Mutating a minibinder against a RelE/ParE family toxin

A methionine, set in a loop among aromatic rings and prolines, marked the site on this target, a type II toxin-antitoxin system RelE/ParE family toxin from Atopobiaceae. Facing it was a 63-residue binder with three helices. Every structure and binding outcome described here came from computation, with nothing measured.

The target sequence was: MACEVVVTDEAKEDLDAAVLYLTESLGVPAAAGDLLDAFDGFVAKVEAFPLMYPTARESRLARLGYRKAALEGYLALYRVKGEKVYVAHVFHQSQDYARLV

The starting binder, and first lead, was: MTEIEKKADEEIEYYAKRTPPENWKKLLESREEILKQYEEEGPNPEEKEIMQELFRQLEKKLQ

The predicted pose of the binder on its target:
């Protein structure tokens, strides 16, 4: 059976903020669309294959069980707990995300 | 069986118990995209080798 994917409120807020930044601050709505498409594809993949993305590179995040999926200049951090996948964060790849988690 | 082959086989068995067979073709079609995710080394450098072996084993099963 496929895993249930839970996109946390924080991850939804992160994604919304990224889309707003791309559309309003940078004026690149096509990139915002690409990000949303990549996120949808990522959710579909981890629903079926929760272990297909690498363990987070950062030692502390790896010890907490985080995995990392690259999404068009952003990344999603998620964890697998039982039959559920928790998508916890969406960060820009340039952020110091290990300090923010 | 090498350690890499054994770990890839264990992961395939994990999915075989949980994921419908139609999803296996979709996974194989995503091979290059998924392997790109492993281009940077993480704290466990064998993860890329395990994933490469997983795709090799999967390709053989679906031929």
């Amino acid at each position: 059976m496929a895993c249930e994917v839970v996109v946390t409120d924080e991850a939804k807020e992160d994604l919304d903020a990224a889309v707003l930044y791309l559309t309003e601050s940078l004026g690149v709505p096509a990139a915002a669309g690409d990000l949303l498409d990549a996120f949808d594809g990522f959710v579909a993949k981890v629903e079926a294959f929760p272990l297909m993305y690498p363990t987070a590179r950062e030692s502390r995040l790896a010890r907490l069980g985080y995995r990392k999926a690259a999404l068009e200049g952003y990344l999603a951090l998620y964890r697998v707990k039982g039959e559920k996948v928790y998508v916890a964060h969406v960060f820009h790849q340039s952020q110091d995300y290990a300090r923010l988690v | 069986m090498t350690e890499i082959e054994k770990k890839a086989d264990e992961e395939i068995e994990y999915y075989a118990k949980r994921t419908p067979p139609e999803n296996w073709k979709k996974l194989l079609e995503s091979r290059e995209e998924i392997l790109k995710q492993y281009e940077e080394e993480g704290p466990n450098p064998e993860e890329k080798e395990i994933m490469q072996e997983l795709f090799r084993q999967l390709e053989k099963k679906l031929q």

The predicted affinity conferred by Y38S fell far below that of the starting binder. Tyr38, on binder helix 2, had lain against target Met52, Tyr53 and Pro54 and hydrogen-bonded to the Met52 backbone. With serine, no reliable complex emerged, probably because so small a side chain could not cover this nonpolar patch.

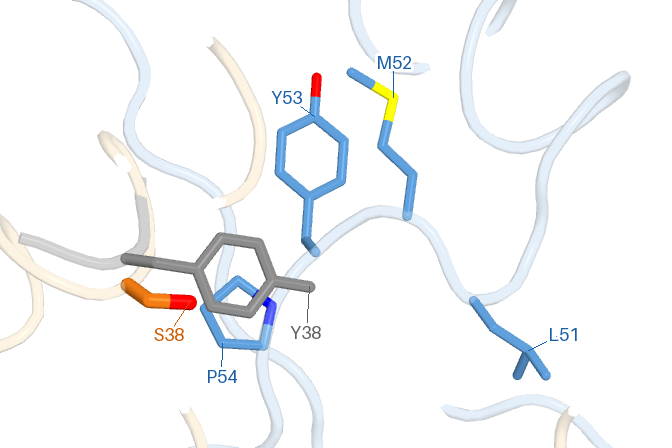
Y38S is shown with the old side chain in gray, the new in orange, and target Leu51 through Pro54 in blue. These views use one predicted model apiece and draw its polar contacts as dashes; only those that persist from model to model count as bonds in the text.

Y14F+Y38Q+E40R was predicted to render the binder less potent than the current lead. Binder Tyr14 had rested on target Leu51, while Glu40 only grazed target Arg57 and Lys68. The variant could not be placed with confidence. Losing the ring at 38 was a plausible cause, though the three effects were inseparable.

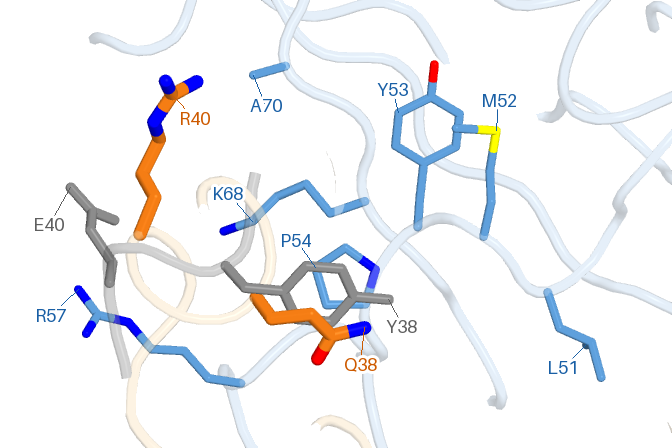
Y38Q and E40R are shown with target Met52, Tyr53, Pro54, Arg57 and Lys68.

The binder with L54I roughly matched the current lead in predicted binding. This helix 3 side chain moved from target Met52 to Phe49, while binder Tyr14 and Tyr15 lost some hold on the same loop. The mutation was not kept.

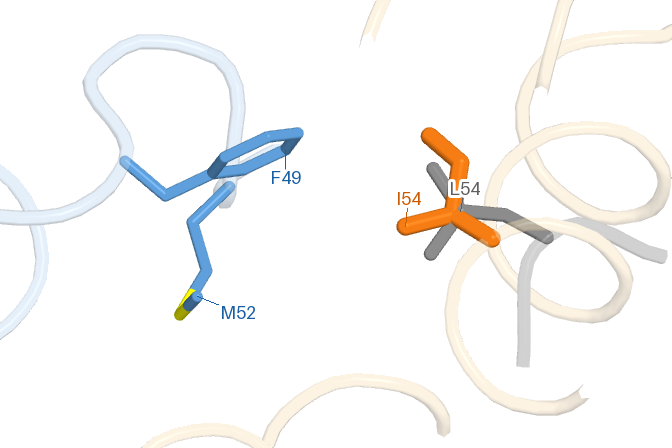
L54I is shown with target Phe49 and Met52.

In the R18Y variant, modelled recognition of the target was about equal to that of the current lead. Arg18, on binder helix 1, gave up backbone hydrogen bonds to target Met1 and Ala2 and a salt bridge to Glu83. The tyrosine lay against target Gly82 and Glu83, and binder Tyr14 gained contacts nearby, apparently an even trade. Arginine stayed.

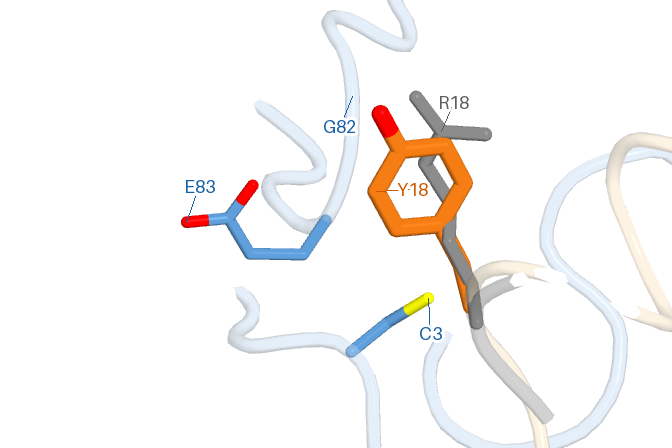
R18Y is shown with target Cys3, Gly82 and Glu83, the old binder overlaid on the new pose.

The computed affinity conferred by P21K+L27I+I50L exceeded that of the current lead, and all three mutations were carried forward. Only position 27, on helix 2, steadily touched the target, keeping Met52 and releasing Phe49. Helix 1 left target Leu51 and gained contacts with Phe49, Glu83 and Cys3, so the benefit may have been indirect.

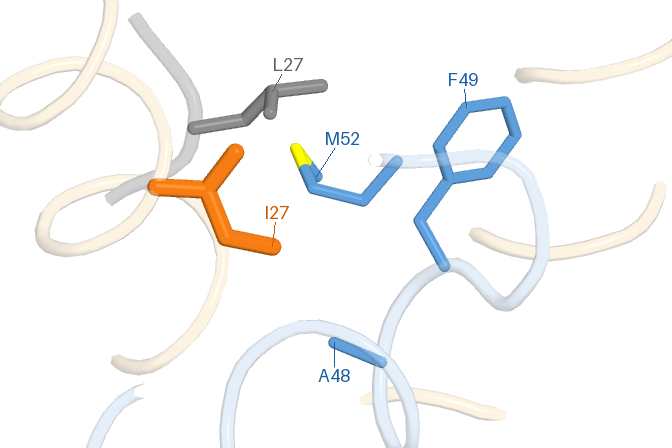
L27I is shown with target Ala48, Phe49 and Met52.

Q37F+E41R+L54I was expected to make the binder less potent than the current lead. Binder Phe37 lacked glutamine's hydrogen bond to the target Ala70 backbone, and Ile54 barely reached the target. Binder Glu41 had formed a salt bridge with target Lys68, whereas arginine only brushed Arg57, perhaps repelled by these basic residues. The binder also shifted on the target.

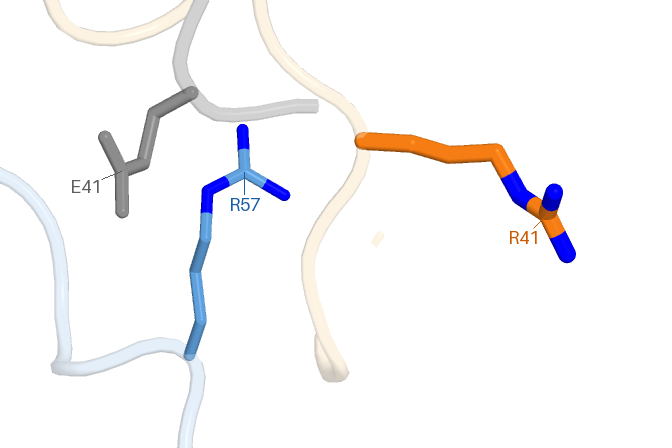
E41R is shown with target Arg57, the old binder overlaid on the new pose.

The binder with M51G was predicted to underperform the current lead by a wide margin. Met51 had reached from binder helix 3 to target Phe49 and Met52, and without it the binding arrangement became uncertain. Glycine removed that nonpolar surface and may also have loosened the helix.

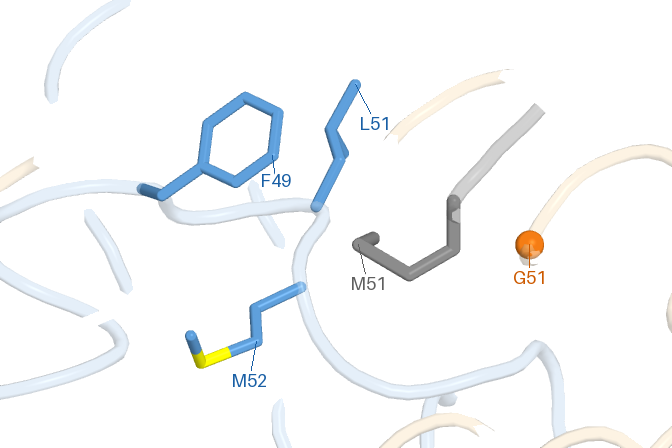
M51G is shown with target Phe49, Leu51 and Met52.

In the Y15M variant, predicted recognition improved over the current lead, and the mutation was kept. On binder helix 1, tyrosine had touched target Cys3, Phe49 and Pro50, whereas methionine settled against Ala48 and Phe49. Its flexibility may have helped binder Arg18 form new hydrogen bonds to the backbone of target Glu47 and Ala48.

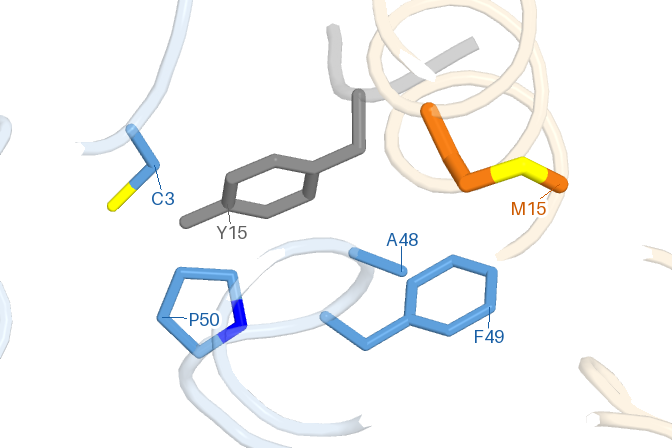
Y15M is shown with target Cys3, Ala48, Phe49 and Pro50.

The modelled affinity conferred by L54I on this background exceeded that of the current lead, so it was adopted. Both side chains touched target Phe49, and binder Arg18 merely traded target Met1 for Cys3, leaving the gain largely unexplained. The same mutation had been neutral earlier, so its value depended on the surrounding sequence.

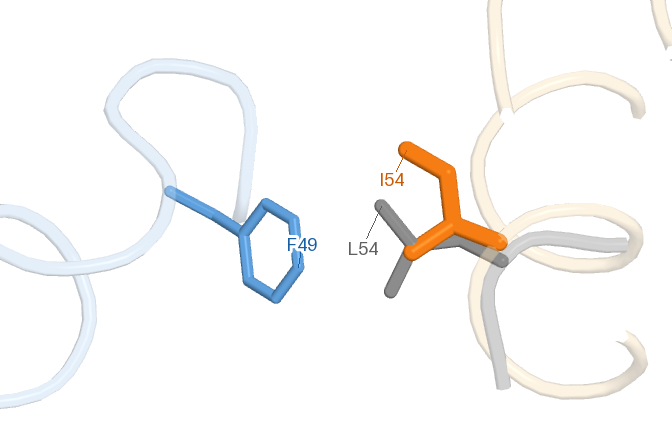
L54I is shown beside target Phe49.

E11Q+Y14F+E40Q left the binder about as potent as the current lead in the prediction, and was set aside. Binder Gln11 still met target Phe49, and Phe14 stayed against target Met1 despite losing a hydrogen bond. Position 40 bonded to target Arg57 through its own backbone, which presumably made the side chain matter little.

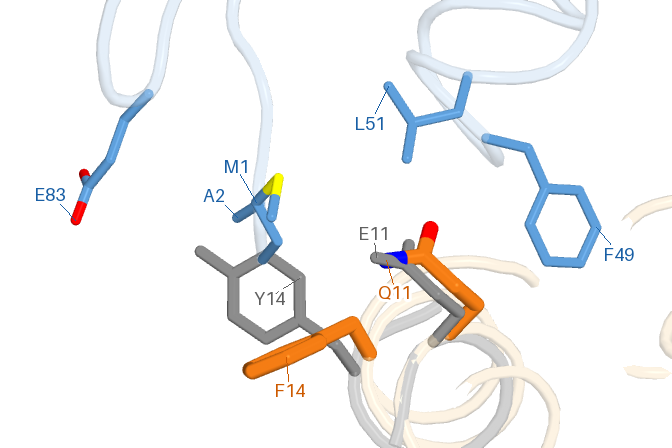
Y14F and E11Q are shown with target Met1, Ala2, Phe49, Leu51 and Glu83.

The binder with E11L+I12V+M15Y was predicted to outbind the current lead and replaced it. Leu11 put a nonpolar side chain against target Phe49 and Leu51, plausibly a better match than charged glutamate. Binder Val12 withdrew from target Phe49, while the restored Tyr15 covered target Ala2, Phe49 and Pro50. Because these came together, tyrosine was not shown to beat methionine.

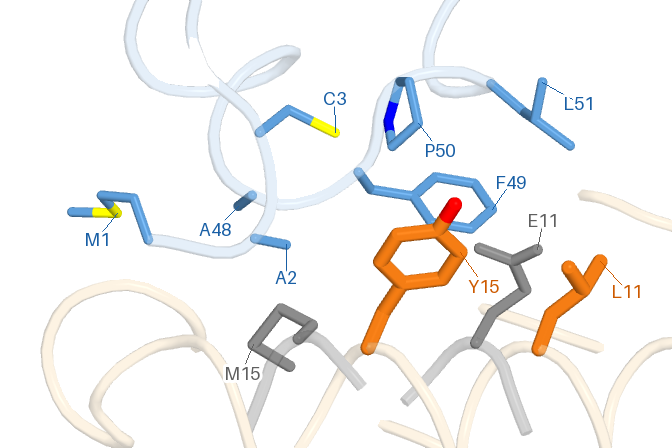
M15Y and E11L are shown with target Ala2, Phe49, Pro50 and Leu51.

In the Q37V variant, computed recognition was far poorer than in the current lead. Gln37, on binder helix 2, had lain against target Tyr53 and Ala70 and hydrogen-bonded to the Ala70 backbone. Valine touched only target Pro54, apparently lacking both the reach and the polar tip this spot favored.

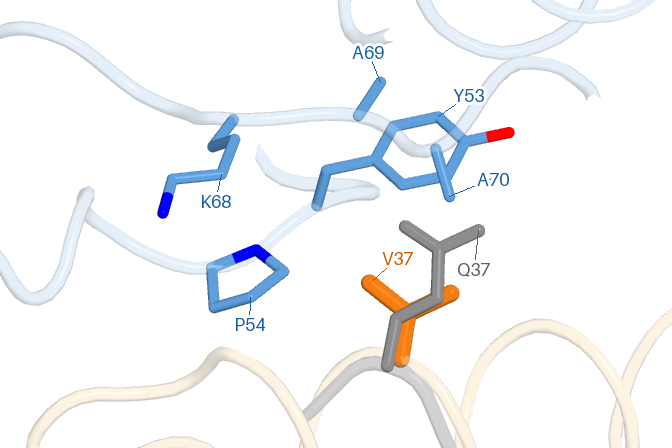
Q37V is shown with target Tyr53, Pro54 and Ala70.

The predicted affinity conferred by Q37Y trailed that of the current lead. Tyrosine spread over more of the target and hydrogen-bonded to the backbone of Lys68 instead of Ala70. However, binder Glu41 lost contacts with target Pro54 and Arg57, suggesting that the bulky ring displaced its neighbor.

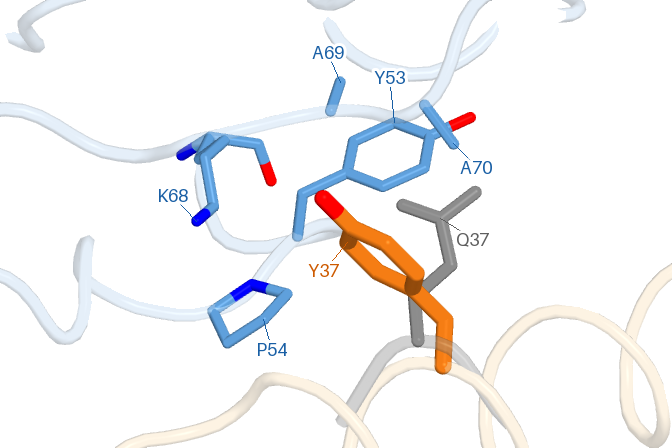
Q37Y is shown with target Tyr53, Pro54, Lys68, Ala69 and Ala70.

E40R+E47L was modelled to render the binder less potent than the current lead. Position 40 scarcely met target Arg57 in either form. Glu47, on binder helix 3, had hydrogen-bonded to the side chain and backbone of target Thr55 and paired with target Arg67. Leucine could do none of this, making it the likelier cause.

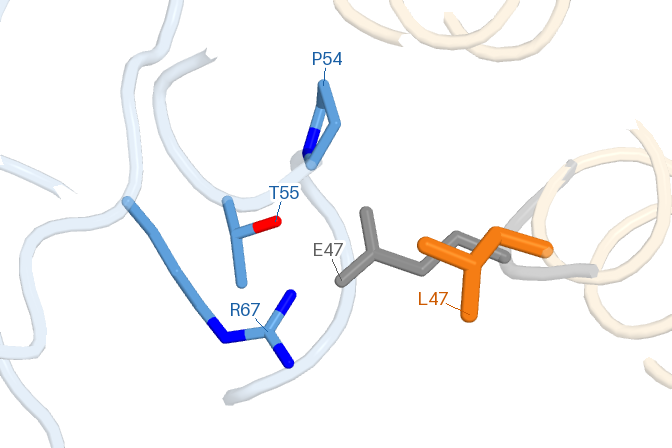
E47L is shown with target Pro54, Thr55 and Arg67.

The binder with Y38F+E41N outbound the current lead in the prediction and took its place. Phe38 lost the hydrogen bonds to the target backbone but still covered target Met52, Tyr53 and Pro54, suggesting that the ring mattered more than the hydroxyl. Binder Asn41 touched only target Lys68, and the salt bridges to target Lys68 and Arg67 disappeared. Removing a negative charge near target Glu58, and a new backbone hydrogen bond from binder Gly42 to target Arg57, may have outweighed those losses.

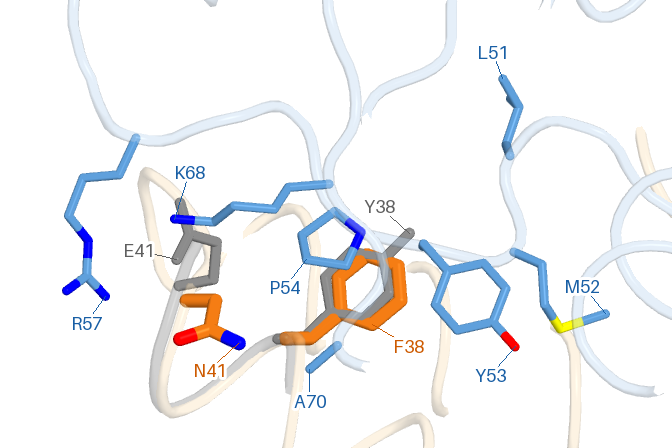
E41N and Y38F are shown with target Met52, Tyr53, Pro54, Arg57 and Lys68.

In the Y15I+M51L variant, predicted recognition was much poorer than in the current lead. Both new side chains still touched target Phe49, but Ile15 lost target Ala2 and Pro50, and binder Leu51 lost target Met52. Staying hydrophobic seemed insufficient without the reach and shape, though either mutation could have been responsible.

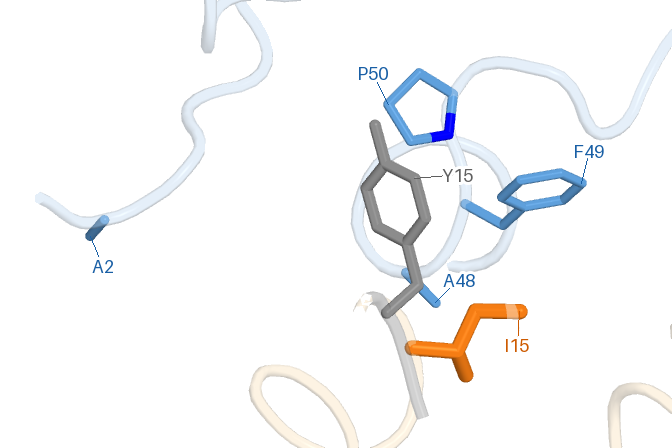
Y15I is shown with target Ala2, Ala48, Phe49 and Pro50.

The best design overall carried E11L+I12V+P21K+L27I+Y38F+E41N+I50L+L54I. It had a confidently modelled interface and was predicted to bind far better than the starting binder.

Its sequence was: MTEIEKKADELVEYYAKRTPKENWKKILESREEILKQFEENGPNPEEKELMQEIFRQLEKKLQ

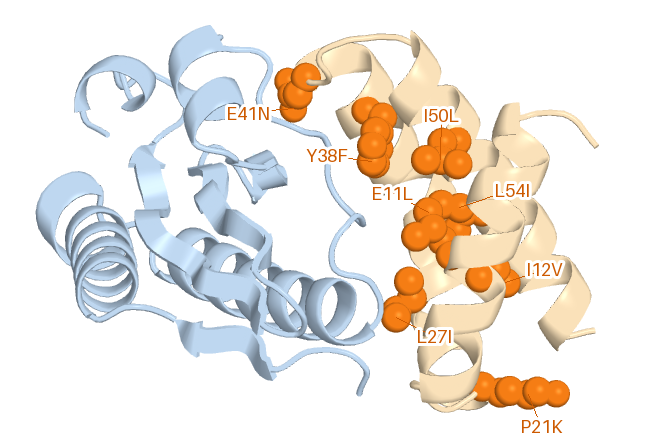
The final complex is shown with the target in pale blue, the binder in pale orange, and side chains that differ from the start as orange spheres.

The predictions favored a binder that covered the target loop from Phe49 to Pro54 with nonpolar side chains. That meant an aromatic ring at binder position 38 and methionine at 51, supported by leucine at 11, tyrosine or methionine at 15, and isoleucine at 27 and, depending on background, 54.

Around that core they favored polar partners: binder Gln37 for the target Ala70 backbone, binder Glu47 for target Thr55, and a neutral Asn41 alongside Phe38 on the binder. They disfavored tiny residues at binder positions 38 and 51, and valine or a ring at 37. Arginine at 41, leucine at 47, and isoleucine at 15 with leucine at 51 also looked worth avoiding, although these were seen only in combinations.